How can a small protein grip a surface where nonpolar side chains lie among acidic ones? The first favor being covered, while the second need water or a polar partner. This site, spread over helices, strands and a loop, poses that problem on a metallophosphoesterase family protein from Chromobacterium piscinae.

Target sequence: MLVAIISDIHSNYDALKSTLADAEMLGVELYIFCGDMLGYYYMPNECIESLKKNNYIAIRGNHDQIFIDSLVDNKGSDEYRKKYGSSLDITKSVITEENLEWIISLPGHANVTLDGFRIGIFHGSHNSIDEYLYRDVVIERHDDIKKLDFDLICFGHTHHPFHIKIEDKIILNPGSVGQPRNRQPGAHWALLDTMTHEINLMISSYDSSHLISECLKRDPKISYLHEVLVRI

Starting binder, an 81-residue minibinder: SPDGVEYAKPTEAQLAHMGEILKVFIFKAPKLFERLAEKMKEQARRSGKSEVADRVYRNVLEWRDENPEAGERERERQRNR

Structure prediction before any mutation:
Amino acid sequence: MLVAIISDIHSNYDALKSTLADAEMLGVELYIFCGDMLGYYYMPNECIESLKKNNYIAIRGNHDQIFIDSLVDNKGSDEYRKKYGSSLDITKSVITEENLEWIISLPGHANVTLDGFRIGIFHGSHNSIDEYLYRDVVIERHDDIKKLDFDLICFGHTHHPFHIKIEDKIILNPGSVGQPRNRQPGAHWALLDTMTHEINLMISSYDSSHLISECLKRDPKISYLHEVLVRI
Amino acid sequence: SPDGVEYAKPTEAQLAHMGEILKVFIFKAPKLFERLAEKMKEQARRSGKSEVADRVYRNVLEWRDENPEAGERERERQRNR
Repeated sequence: MLVAIISDIHSNYDALKSTLADAEMLGVELYIFCGDMLGYYYMPNECIESLKKNNYIAIRGNHDQIFIDSLVDNKGSDEYRKKYGSSLDITKSVITEENLEWIISLPGHANVTLDGFRIGIFHGSHNSIDEYLYRDVVIERHDDIKKLDFDLICFGHTHHPFHIKIEDKIILNPGSVGQPRNRQPGAHWALLDTMTHEINLMISSYDSSHLISECLKRDPKISYLHEVLVRI
Repeated sequence: SPDGVEYAKPTEAQLAHMGEILKVFIFKAPKLFERLAEKMKEQARRSGKSEVADRVYRNVLEWRDENPEAGERERERQRNR
């Protein structure tokens, strides 16, 4: 079975649309989403709705949790605007009731067995939603990670793709669909063959000019939002 | 959802937090409130925590009855749309 492993979409529909088109052409049958549907960018409904047209497993990321918490208590919203821009406010103003329910209902983590291949799915780490597990951190903490009862362990959150083998286990981060931080523009994801256990790190090309224009209009004071999409 | 997926089971703290979310919607989005409450109860049932979810739900209804000003503010907000 061919599986697409995606993460950190951040409401970047142009990137997700290209990813889904490439995955469909390759014969992907299932999408594993490692969290962060929301935050940074401006098209939450389109991203949620397009993922939902497929067979998928989805979990909550830290920006999804920040959004959910802000529904109850609005005290951190000013700090969010300074750090991340207007996406929290825009998401609240445009999100449909059905898609709001979908976000609120996201589980914290998941696991699945496909063709006898056991897959653990987390956002930050197996310990918390927002722990940063870069490649070097995973290597350093291999004793802790290898105790997890999975053949493949998927992390998101860092926006840096990698996969490594530790004993009989594969540790994977597919990178970010919406906001790669590794100076390789495009939508980052991973293709898994559950029969061969082969993993390929993928980059889907898309035109970011429309989103860059929206960033300059909506968040002119936060240049990182548009600069990160094109830096090399 | 695909067959054979196991999702994280809610903790008691997570069920209590859902109670706070339910208070947000009980006046302004009653249909969403009902769907979220139903999902909370089902998740709790599958996790052996039905009594926790029932208590959370009752606390939300008691909060509604004790906070008529929240309902009045929401009705006024909807009239001004």

Nothing here is measured: all structures and effects on binding are computed predictions. The binder meets the target with an N-terminal loop and two helices. Each mutant makes one edit to the parent, meaning the best design so far, and is compared with it.

## Mutant 1: L36->F

Binder L36, in the second helix, rests against target E101 and I104. Is L36->F likely to hurt the interaction?

Result: Yes, predicted binding falls sharply. The mutant has no reliable bound arrangement, so its contacts cannot be read. Phenylalanine is also nonpolar, but its larger, rigid ring probably fits poorly in a space that suits leucine.

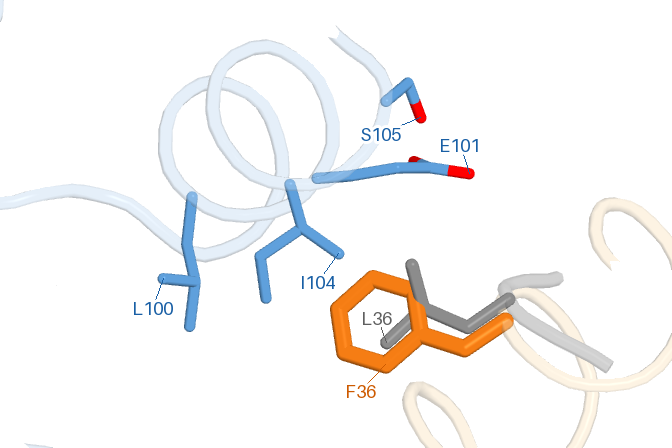
L36->F near target L100, E101, I104 and S105, with the old side chain gray, the new one orange and target residues blue. In every panel, a dashed line is a polar contact in that particular model; the discussion ignores those that don't recur across predictions.

## Mutant 2: V24->E

In the binder's first helix, V24 meets target V72. Can the V24->E mutant out-bind the parent?

Result: No, it is predicted to fall far short, and it cannot be placed on the target with confidence. A carboxylate is costly to remove from water, and a valine partner would offer it nothing in return.

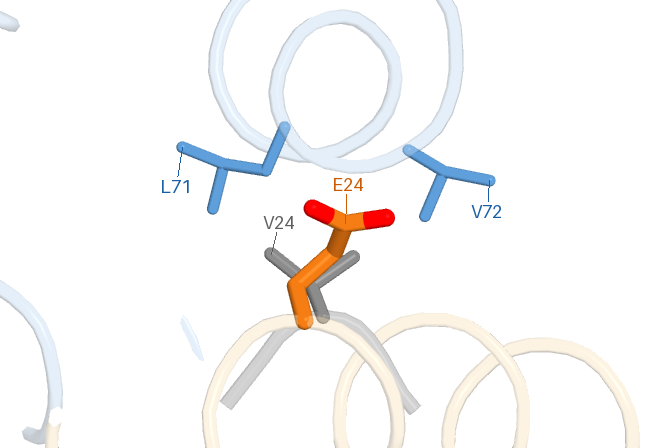
V24->E beside target L71 and V72.

## Mutant 3: D3->P

D3, in the binder's loop, only grazes target V112. Is D3->P worth pursuing for binding?

Result: Yes, it is predicted to bind better, and the edit joins the parent. Proline also only grazes V112, so contacts do not explain the gain. Its ring restricts the backbone and may help hold the loop in a shape suited to binding.

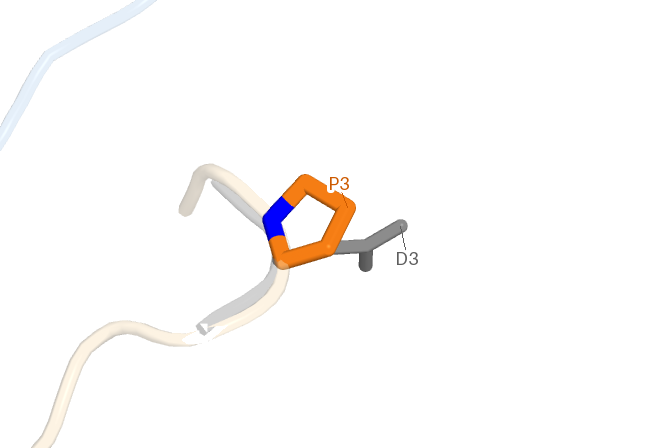
D3->P, with no target residue close enough to draw.

## Mutant 4: G4->D

Binder G4 lightly brushes target N111, V112 and T113. Assume G4->D is introduced. Is binding predicted to drop?

Result: Yes, it is predicted to drop. Aspartate keeps those faint contacts, but binder P2 loses its packing against target L30 and I57. Glycine allows backbone angles that other residues resist, so replacing it may shift the loop.

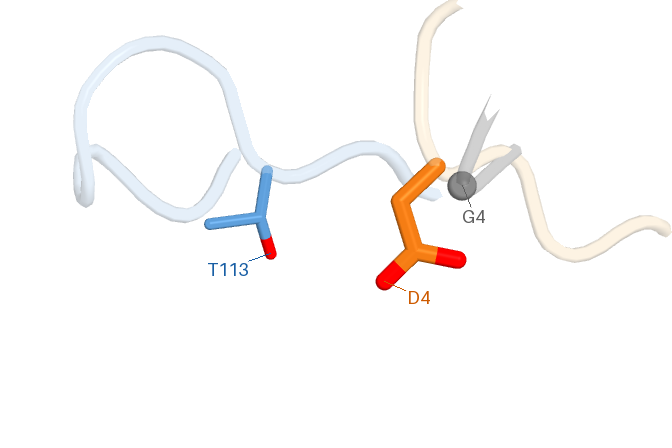
G4->D near target T113.

## Mutant 5: V5->I

The binder's loop lays V5 against target strand residues I57 and V112. What is the net effect of V5->I on binding?

Result: A predicted net loss. Isoleucine touches the same residues, leaving no clear explanation in the contacts. Its extra carbon may be awkward to accommodate against the strands.

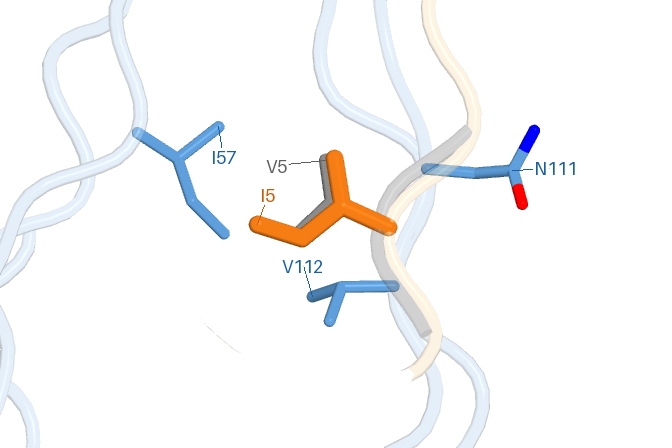
V5->I with target I57, N111 and V112.

## Mutant 6: E6->D

The backbone of binder E6 hydrogen-bonds to the backbone of target N111. Would you expect E6->D, which keeps the charge, to hurt the interaction?

Result: Yes, the predicted loss is large. The backbone bond survives, and binder Y7 even gains contact with target I57, so the contacts do not account for it. One possibility is that aspartate, which favors extended backbones less than glutamate does, makes pairing with the target strand more costly.

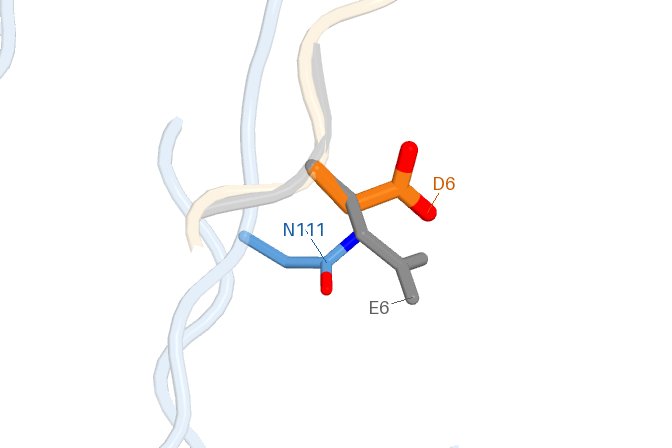
E6->D beside target N111.

## Mutant 7: L32->T

L32, in the binder's second helix, nestles among target E97, L100 and E101. Can L32->T give tighter binding than the parent?

Result: No, its modelled binding is far weaker. Threonine touches E101 and hydrogen-bonds to it, but gives up E97 and L100. The salt bridges from binder R35 to target E97 and from binder K39 to target E101 also disappear. The new bond apparently cannot replace leucine's nonpolar reach, which may also position the helix for those bridges.

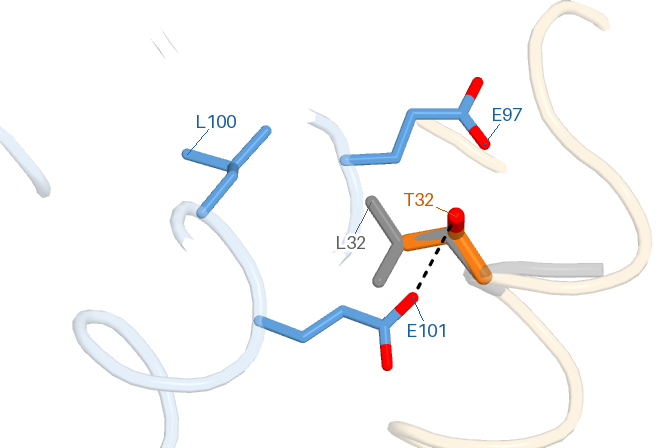
L32->T among target E97, L100 and E101.

## Mutant 8: H17->Y

H17, in the binder's first helix, hydrogen-bonds to target D69. Is H17->Y an edit worth keeping?

Result: Yes, predicted binding improves, and the parent now carries both P3 and Y17. Tyrosine retains a hydrogen bond to D69 and adds packing against target V72. It probably suits this mixed patch because its hydroxyl can serve the acid while its ring covers the valine.

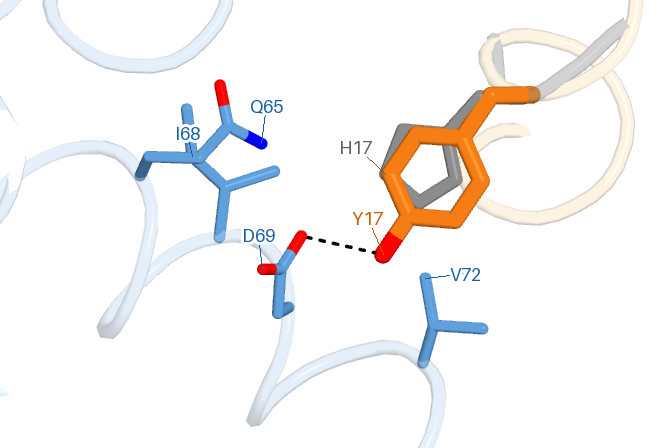
H17->Y with target Q65, I68, D69 and V72.

## Mutant 9: A13->Q

Binder A13, also in the first helix, makes no lasting contact with the target. Suppose A13->Q is made. Should binding drop?

Result: No, it is predicted to stay about level, and the parent keeps alanine. Glutamine finds no steady partner either, so its longer, polar side chain probably stays in water.

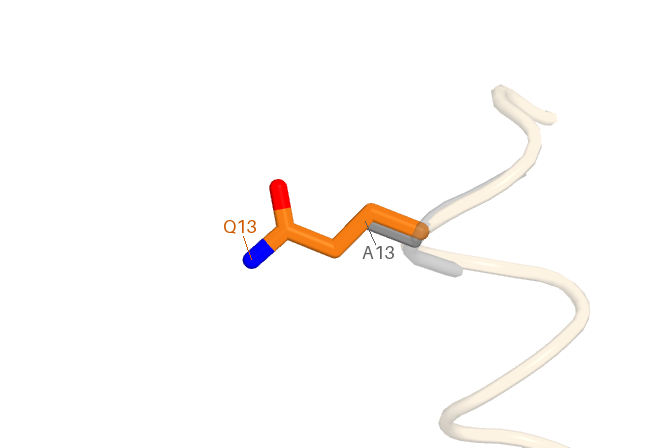
A13->Q, with no target residue near enough to show.

## Mutant 10: A8->K

A8, in the binder's loop, lies against target H109, and their backbones share a hydrogen bond. What does A8->K do to binding overall?

Result: It brings a net loss in predicted binding. Both contacts persist, so the cause is unclear. A long, charged side chain may be harder to settle here than a methyl group, and it earns no new partner.

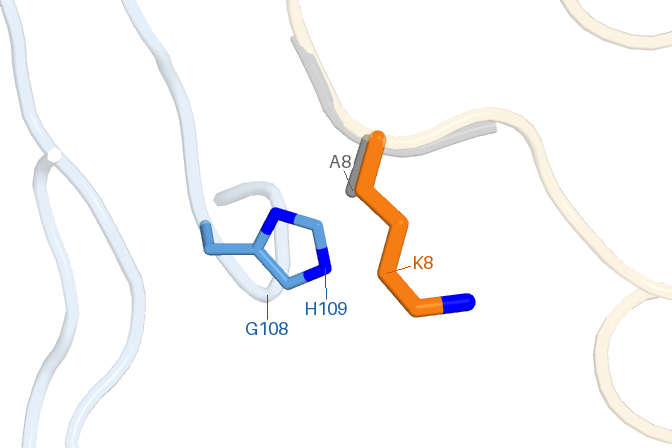
A8->K beside target G108 and H109.

## Mutant 11: L36->N

Binder L36 contacts target E101 and I104. Is L36->N, which puts a small polar amide there, likely to harm binding?

Result: Yes, binding is predicted to weaken. Asparagine hardly reaches either residue. Binder I21 also loses contact with target I104, and binder K39 loses a hydrogen bond that it makes to target S105 in the parent. Leucine's nonpolar bulk seems to help seat both helices around I104.

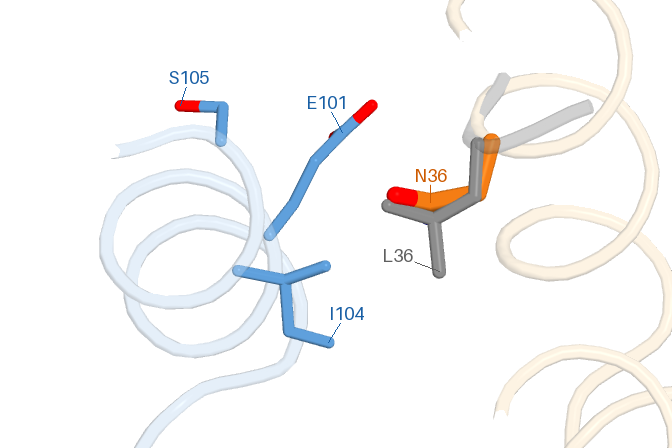
L36->N near target E101, I104 and S105.

## Mutant 12: L36->R

L36->R replaces the same binder leucine, next to target E101 and I104, with a long, positive side chain. Can this mutant out-bind the parent?

Result: No, it is computed to bind far worse. Arginine touches E101, I104 and S105 on the target, but forms no salt bridge, and binder K39 loses its bond to S105. Together with phenylalanine and asparagine, this suggests that the position needs both leucine's shape and its nonpolar character.

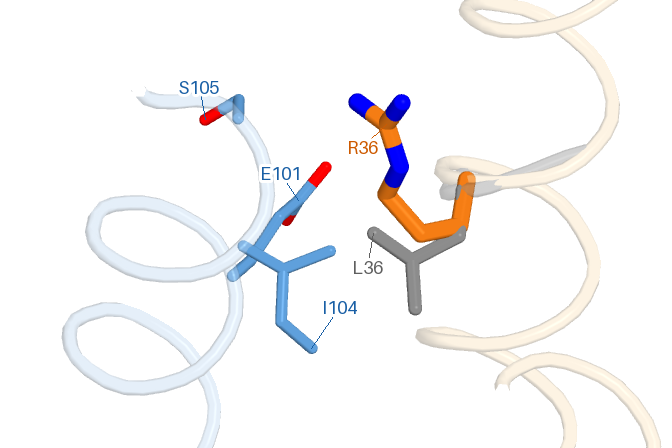
L36->R with target E101, I104 and S105.

## Mutant 13: F25->D

F25, in the binder's first helix, covers target L100 and I104. Is F25->D worth pursuing?

Result: No, predicted binding is much worse, and no dependable model of the complex emerges. The edit removes a broad ring and brings a charge toward nonpolar residues on an already acidic helix. Either change could be responsible.

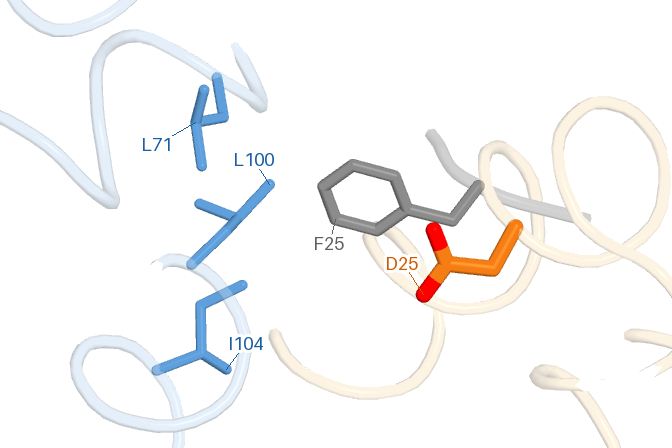
F25->D overlaid on the parent's pose, with target L71, L100 and I104.

## Mutant 14: P3->L

Binder P3 makes only glancing contact with target V112. Assume P3->L is introduced. Is binding expected to fall?

Result: No, it is predicted to hold roughly steady, and proline stays in the parent. Leucine settles against target L30, while binder P2 loses target L30 and I57. The gained and lost packing may approximately cancel.

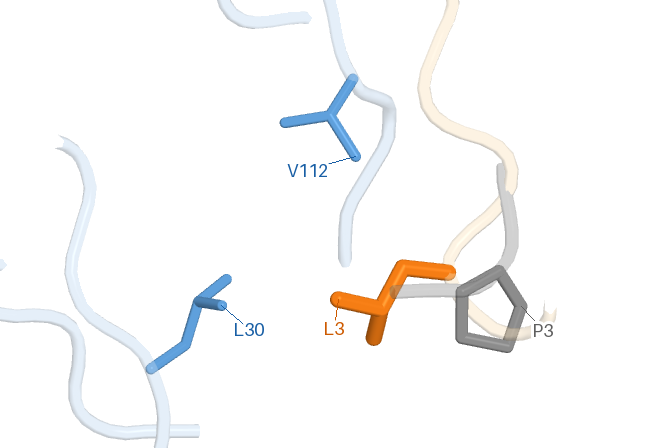
P3->L near target L30 and V112.

## Mutant 15: L32->H

Binder L32 sits against target E97, L100 and E101. What is the net effect of L32->H?

Result: A large loss in predicted binding. Histidine touches target E97 and E98 and hydrogen-bonds to E101, but contact with L100 is gone, as is the bridge from binder R35 to E97. Threonine loses these too, suggesting that they matter more than a hydrogen bond from this position.

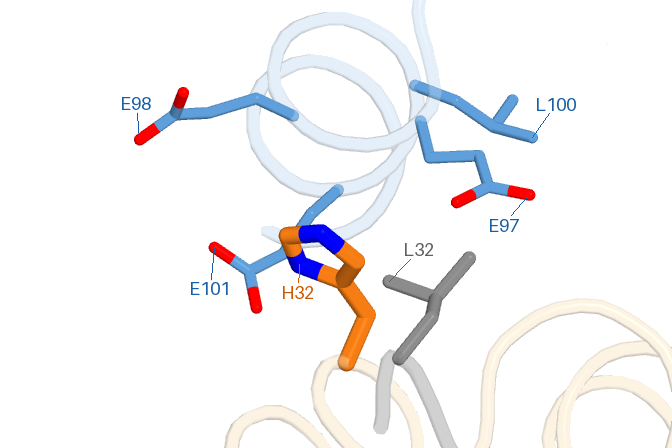
L32->H among target E97, E98, L100 and E101.

## Mutant 16: V5->A

Binder V5 leans on target I57 and V112. Is trimming it with V5->A likely to hurt the interaction?

Result: No, predicted binding stays about the same, and the parent keeps valine. Alanine still reaches both residues. Since isoleucine fares worse, this position appears to tolerate losing bulk better than gaining it.

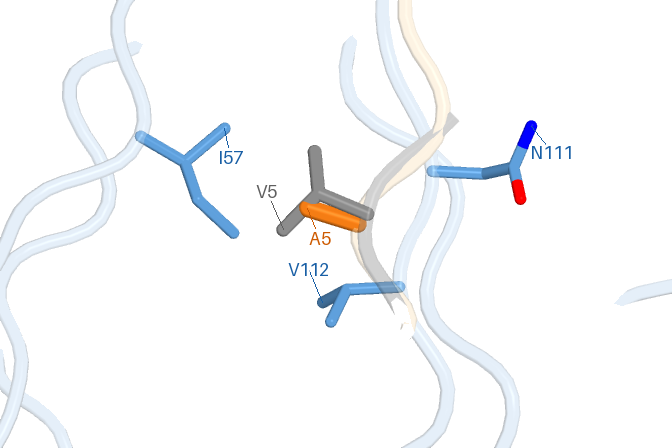
V5->A with target I57, N111 and V112.

## What this target wants

The best design is mutant 8, which carries D3->P and H17->Y. It is predicted to bind far better than the starting binder, and its interface is modelled with confidence.

Final sequence: SPPGVEYAKPTEAQLAYMGEILKVFIFKAPKLFERLAEKMKEQARRSGKSEVADRVYRNVLEWRDENPEAGERERERQRNR

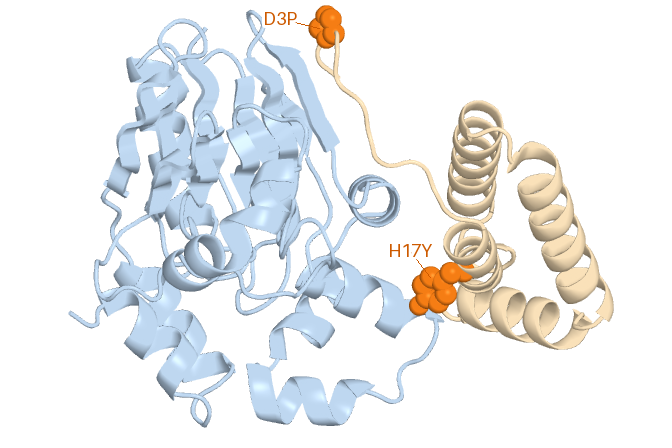
The whole final complex, with the target pale blue, the binder pale orange and the side chains changed by D3->P and H17->Y as orange spheres.

Along the target's strands, the predictions favor a closely fitted loop. Binder P2 covers target L30, Y56 and I57, binder Y7 meets target P107 and A110, and the backbones of binder E6 and A8 pair with target N111 and H109. Within that loop, they favor proline or leucine over aspartate at 3, glycine over aspartate at 4, valine or alanine over isoleucine at 5, glutamate over aspartate at 6, and alanine over lysine at 8. Even edits that preserve the contacts can be costly here.

Against the target's helices, the predictions favor a nonpolar center. Binder M18, I21, F25 and L36 gather around target I104, while binder L32 reaches target L100 and binder V24 covers target V72. Leucine is preferred to every replacement tried at 32 and 36, and acidic residues are best avoided at 24 and 25.

Around that center, the favored design gives the target's acids polar partners. Binder Y17 bonds to target D69 while covering V72, and binder R35 and K39 form salt bridges to the target's E97 and E101 patch, though neither is tested by an edit of its own. Overall, the predictions favor polar bonds that accompany well-fitted nonpolar packing, and disfavor giving up that packing to make them.